Design notes: an antibody Fv against a barstar-domain protein

Target, the barstar (barnase inhibitor) domain-containing protein from Flavobacteriia: MHELKPHSGWESRYRATEDPRCPFYLEQGAPEMGYHRMYDFVIHPEWDSVGCETLFVKQLFADYEQGYVVLELIGEWNDAIHNDVMEVKRRFADPLLVQGIDKFLLIADNLLNFHAGESDYYAEWAEETEGGWVVMLNARDHVLQDLADARLTRYLWAGERYRFGGWRAQDPLALCQGVDQMIQRQLGF
Starting antibody, heavy chain (HC) and light chain (LC), each numbered sequentially from its first residue: VH: EVKLVESGGGLVQPGGSLRLACATSGFKNSNGQFSWVRQPPGKALEWLGFIGTKSQGNTTEYSASVKGRFTISRDNSQSSLYLQMNTLRAEDSATYYCARYFNYNTYLKIYWGQGTLVTVSA VL: DIVMTQSPSSLAVSAGEKVTMNCKSSQSLLDEEEGLNFLAWYQQKPGQSPKLLIYWASNRASGVPDRFTGSGSGTDFALTISSVQAEDLAVYYCKQHISPVTFGGGTKLEIK
Every structure and outcome below was computed by a structure prediction model, and none has been tested at the bench.

1. The first design carried HC Y104I/LC L29V. In this variant, recognition of the target was predicted to be better, and it became the working design. HC Y104, in CDR-H3, had only lightly touched the target's A126, R154 and W157. I104 settled against A126 and E127 instead. LC L29, in CDR-L1, had no lasting contact with the target, and neither did V29. A compact, greasy side chain may suit the surface at A126 better than a large phenol ring, but the two replacements were not tested apart.

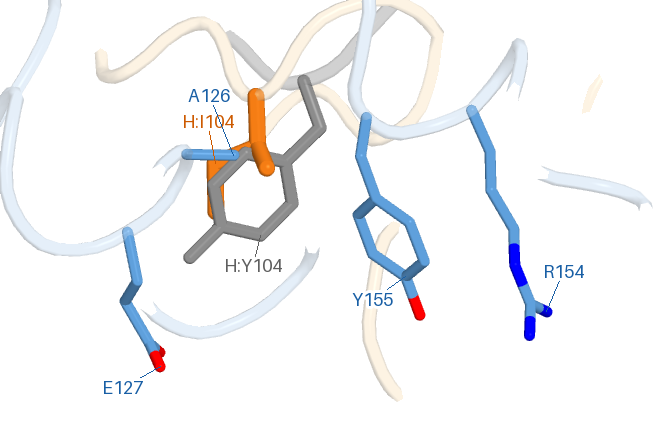
Close-up of HC Y104I with target residues A126, E127, R154 and Y155 (old side chain gray, new one orange, target blue). Dashes in these pictures mark polar contacts in a single prediction; a bond that most other predictions lack is treated as absent in the text.

2. Next came HC Y101V/LC E34L. With both, the binder appeared in the prediction to bind the target more tightly, and the pair was carried forward. HC Y101, in CDR-H3, had rested on the target's F189; V101 reached both L187 and F189. LC E34, in CDR-L1, had formed a salt bridge with R185 and a hydrogen bond with Q186. L34 gave these up, lay against R161, M182, R185 and Q186, and made a hydrogen bond to R161 through its own backbone. The lost charge may have been affordable because LC D31 and E33 still paired with R185. Which replacement helped more is unknown.

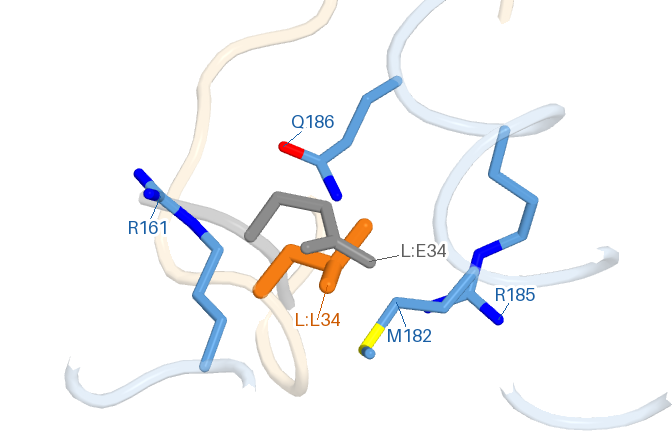
Close-up of LC E34L with target residues R161, M182, R185 and Q186.

3. This design combined HC V101T/LC L36I. With them in place, the target was predicted to be engaged about as well as by the working design, which was left unchanged. T101 lost the contact with F189 but stayed against L187, and its side chain hydrogen-bonded to that residue's backbone. In CDR-L1, I36 touched R161 and Q186 just as L36 had. The new hydrogen bond at position 101 may have made up for the lost greasy contact.

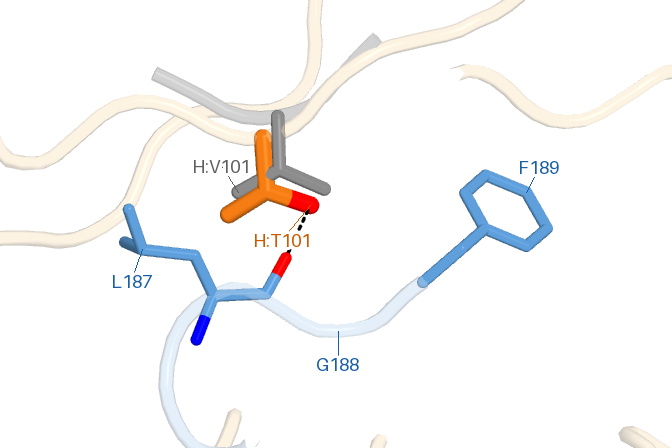
Close-up of HC V101T with target residues L187, G188 and F189.

4. HC L108N/LC F38K followed. The variant looked, by prediction, like a far worse binder than the working design, and it was dropped. HC L108, in CDR-H3, had covered the target's L187, while LC F38, in CDR-L1, had lain on R185 and Q186. The model could not place either new side chain reliably, so no new contacts can be described. A polar amide is a poor partner for L187, and a lysine brings positive charge towards R185; either could have done the harm.

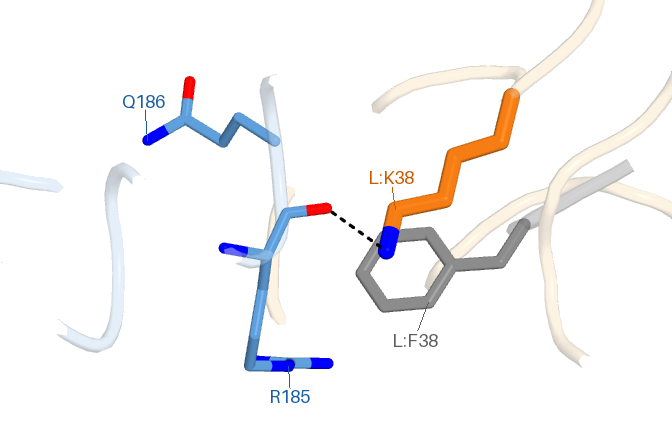
Close-up of LC F38K with target residues R185 and Q186.

5. HC Q56E was tried alone. Bearing this substitution, the binder was predicted to bind the target less strongly, so Q56 stayed. Q56, in CDR-H2, had rested against the target's Q184, and E56 only grazed it. The two side chains are similar in size, so the added negative charge is the likelier problem, perhaps because the target's acidic D180 is close by.

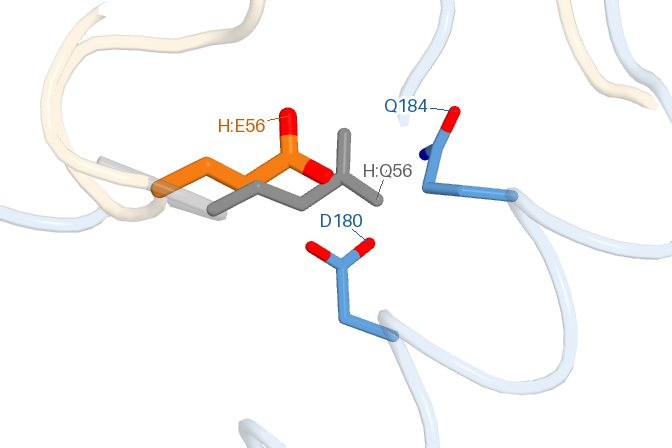
Close-up of HC Q56E with target residues D180 and Q184.

6. Two heavy-chain replacements were joined here, K28T/V101P. Edited this way, the binder was expected to bind the target far less strongly, and the working design stood. K28, in CDR-H1, had lain against the target's E130, and V101 against L187 and F189. Neither T28 nor P101 could be placed with any certainty. Proline stiffens the backbone and may have disturbed the CDR-H3 loop, though this design alone cannot separate its effect from that of K28T.

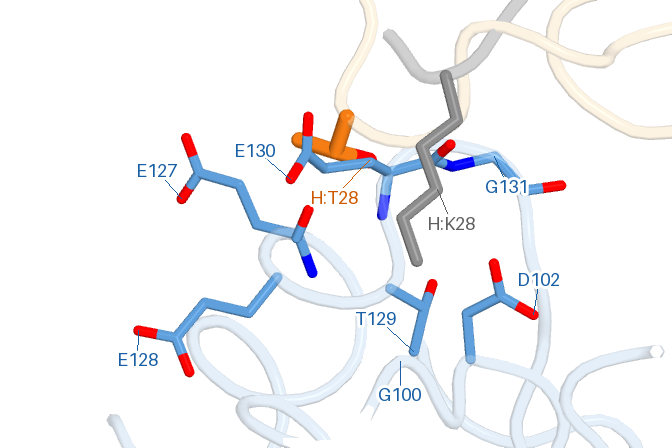
Close-up of HC K28T, the variant laid onto the earlier design's pose, with target residues G100, D102, E127, E128, T129, E130 and G131.

7. The next design held HC I110F/LC D31Q. In this variant, recognition of the target was predicted to be poorer, and neither replacement was kept. HC I110, low in CDR-H3, had touched F189, but F110 made no lasting contact. LC D31 had formed a salt bridge with R185, which Q31 merely brushed. LC E33 also lost its salt bridge with R185, and HC A99 its contact with F189. Glutamine has no charge to offer an arginine, which may explain part of the loss.

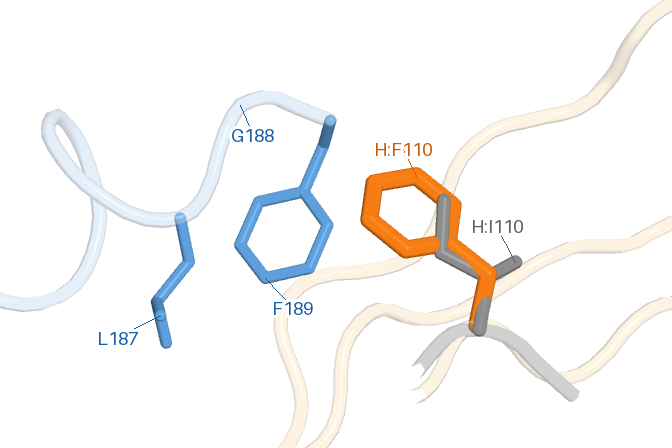
Close-up of HC I110F with target residues L187, G188 and F189.

8. LC L34I was tested by itself. With it, the binder appeared in the prediction to bind the target about as tightly, and L34 was retained. I34 kept the backbone hydrogen bond to R161 and the contacts with M182, R185 and Q186, though its side chain no longer lay on R161. Away from the site, the hydrogen bond between HC N31 and the target's D102 disappeared. Leucine and isoleucine are equally greasy and equal in size, which fits the even result.

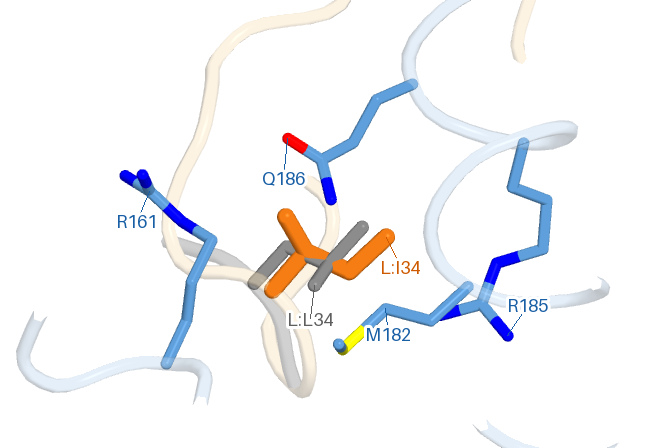
Close-up of LC L34I with target residues R161, M182, R185 and Q186.

9. HC N31A/LC L34N came next. With both in place, the target was predicted to be engaged worse than by the working design, which did not change. HC N31, in CDR-H1, had hydrogen-bonded to D102 and to the backbone of T129 and E130, and had rested on G131; A31 kept only a faint touch on D102. LC N34 gained a hydrogen bond with Q186 but lost its backbone bond to R161 and its contacts with M182 and R185. Alanine's side chain cannot form hydrogen bonds, a likely part of the cost, but the shares are unresolved.

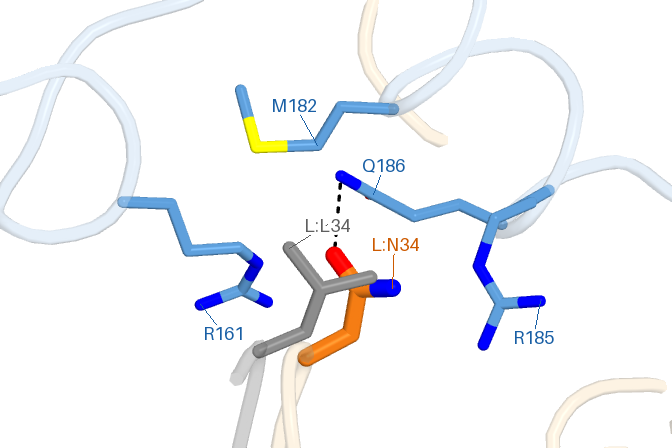
Close-up of LC L34N with target residues R161, M182, R185 and Q186.

10. HC I110W was made alone. The variant looked, by prediction, like a far worse binder than the working design, and I110 remained. I110 had lain against F189, whereas the position of W110 could not be predicted with confidence. Tryptophan is much larger than isoleucine and may simply not fit there.

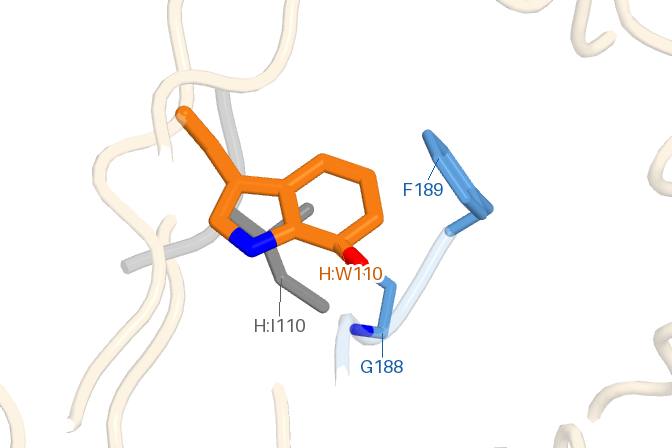
Close-up of HC I110W with target residues G188 and F189.

11. This design paired HC N105D/LC D31Y. Bearing both, the binder was predicted to bind the target far less strongly, and it was set aside. HC N105, in CDR-H3, had only skimmed R154 and Y155; D105 lay on R154 and joined it by a backbone-to-backbone hydrogen bond. LC Y31 exchanged the salt bridge with R185 for contact with the same residue, while LC E33 lost its own salt bridge there. An acid beside R154 ought to be welcome, so the contacts do not explain so large a drop.

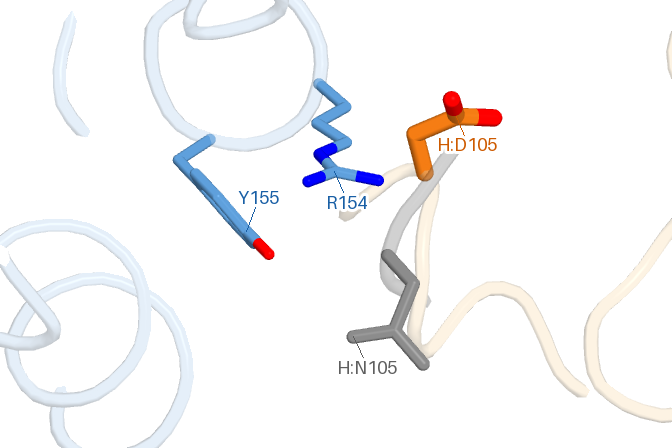
Close-up of HC N105D with target residues R154 and Y155.

12. HC N105G was a single replacement at the same heavy-chain position. Edited this way, the binder was expected to bind the target far more strongly, and this became the working design. In place of N105's light touch on R154 and Y155, G105 made a backbone hydrogen bond to W157. Elsewhere in CDR-H3, R100 gained a salt bridge with E130. Glycine has no side chain and bends easily, which may have let the loop settle better.

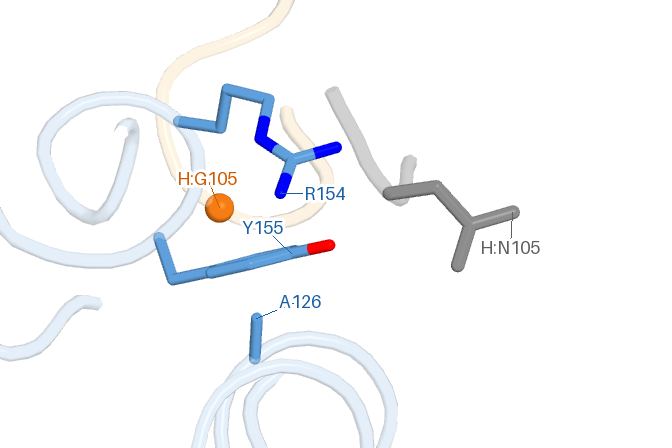
Close-up of HC N105G, the old binder laid onto the new pose, with target residues A126, R154 and Y155.

13. HC I104T/LC L34P were then combined. In this variant, recognition of the target was predicted to be far poorer, and the working design was kept. HC T104 still touched E127, as I104 had. LC P34 held its backbone hydrogen bond to R161 and its contact there, but left M182, R185 and Q186. The salt bridges from HC R100 to E130 and from LC E33 to R185 were lost too. Proline's rigidity may have shifted CDR-L1, though T104 cannot be cleared.

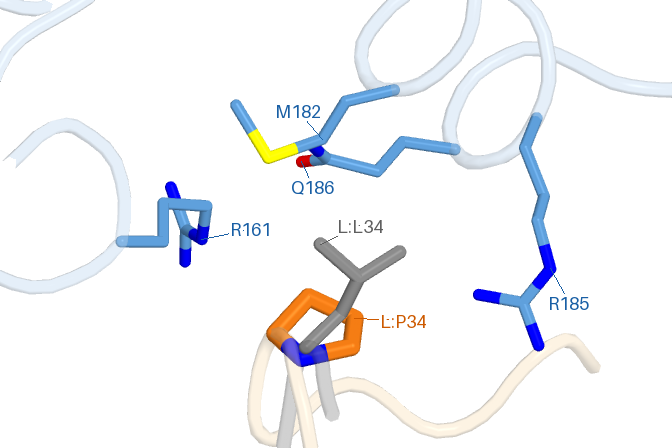
Close-up of LC L34P with target residues R161, M182, R185 and Q186.

14. HC N103H/LC L36I followed. With them, the binder appeared in the prediction to bind the target less tightly, and neither was adopted. HC H103 repeated every contact of N103: a backbone-to-backbone hydrogen bond with G131, a side-chain bond to the backbone of G132, and contact with G131 and L187. LC I36 also matched L36. The losses lay elsewhere, in HC N29's bond to the backbone of E130, N31's to D102 and R100's salt bridge with E130. Those missing polar links may account for the result, but how the replacements caused them is unclear.

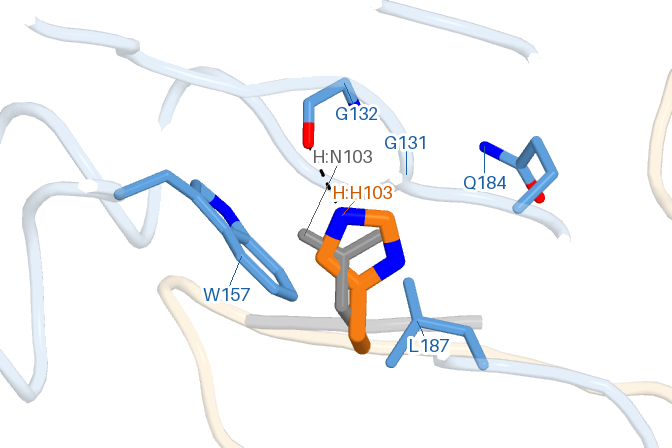
Close-up of HC N103H with target residues G131, G132, W157, Q184 and L187.

15. Two CDR-L1 replacements were joined, LC D31Y/G35N. With both in place, the target was predicted to be engaged about as well as by the working design, which stayed as it was. Y31 lay against R185 where D31 had formed a salt bridge, and E33 again lost its salt bridge with that residue. N35 touched R161 as lightly as G35 had. An aromatic ring can rest well on an arginine, which may have balanced the lost charge pairing.

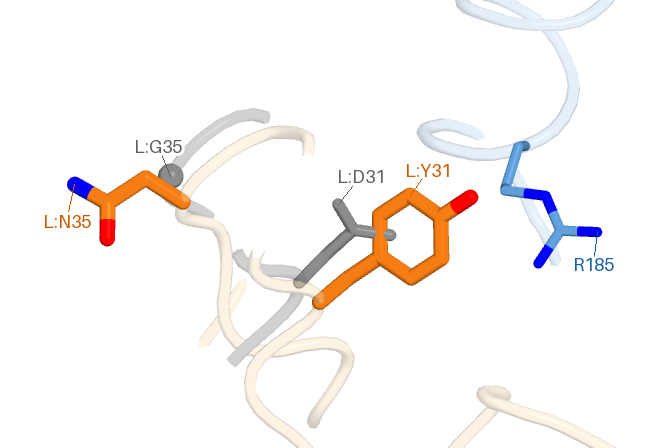
Close-up of LC D31Y/G35N with target residue R185.

16. HC K28T/L108I came next. The variant looked, by prediction, like neither a better nor a worse binder than the working design, and it was not carried forward. K28 had lightly touched E127, E128 and E130; T28 made a hydrogen bond with E130. I108 covered L187 just as L108 had. One greasy side chain probably replaced another at no cost. K28T was harmless in this company, which throws more suspicion on V101P in design 6.

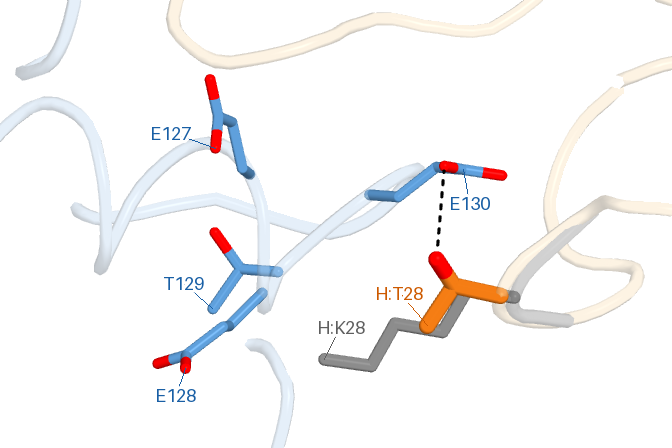
Close-up of HC K28T with target residues E127, E128, T129 and E130.

17. LC L36M was tried alone. Bearing it, the binder was predicted to bind the target with about the same strength, and L36 stayed. M36 lay on R161 and Q186 as L36 had. Both side chains are greasy and of similar size, which probably explains the tie.

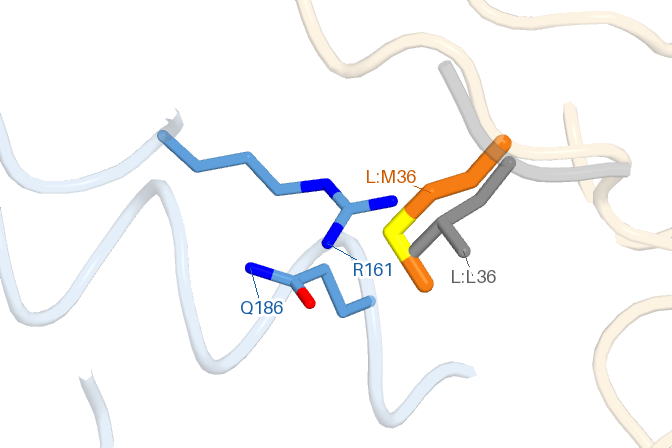
Close-up of LC L36M with target residues R161 and Q186.

The best design overall was the one from paragraph 12, with HC Y101V/Y104I/N105G and LC L29V/E34L. It was predicted to bind far better than the starting antibody.
Final antibody: VH: EVKLVESGGGLVQPGGSLRLACATSGFKNSNGQFSWVRQPPGKALEWLGFIGTKSQGNTTEYSASVKGRFTISRDNSQSSLYLQMNTLRAEDSATYYCARVFNIGTYLKIYWGQGTLVTVSA VL: DIVMTQSPSSLAVSAGEKVTMNCKSSQSVLDEELGLNFLAWYQQKPGQSPKLLIYWASNRASGVPDRFTGSGSGTDFALTISSVQAEDLAVYYCKQHISPVTFGGGTKLEIK

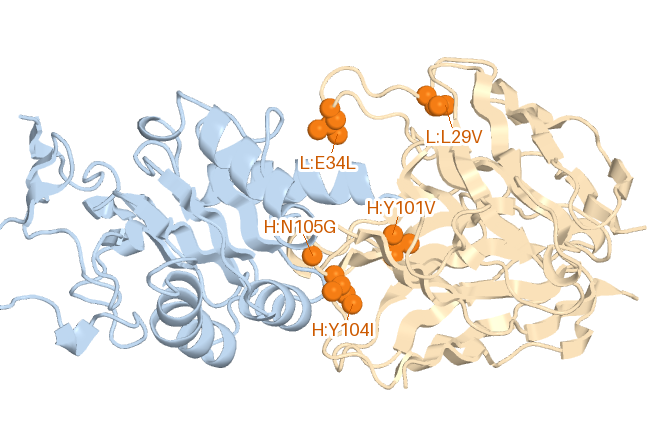
The whole final complex, target pale blue and binder pale orange, with the side chains that differ from the start as orange spheres.

For this target, the predictions favor a greasy centre with polar contacts around it. In CDR-H3, HC V101, L108 and I110 meet L187 and F189. Threonine was tolerated at 101 and isoleucine at 108, but tryptophan at 110 was strongly disfavored, and phenylalanine there also did poorly in company. HC 105 calls for glycine, the clearest single gain. Isoleucine at 104 and asparagine at 103 look preferable, on evidence from paired replacements only.

In CDR-L1, position 34 favors leucine or isoleucine, and 36 accepts leucine, methionine and probably isoleucine. Phenylalanine at 38 is the safer choice over lysine. The target's R185 suits an acid or a tyrosine at LC 31; glutamine there accompanied a loss.

Around the edge, HC N31 and R100 answer the target's acidic D102 and E130, and HC Q56 should stay uncharged. The designs to avoid are those with proline at HC 101 or LC 34, a polar residue at HC 108, or an acid at HC 105. Each of these was tested only alongside another replacement, so those warnings remain provisional.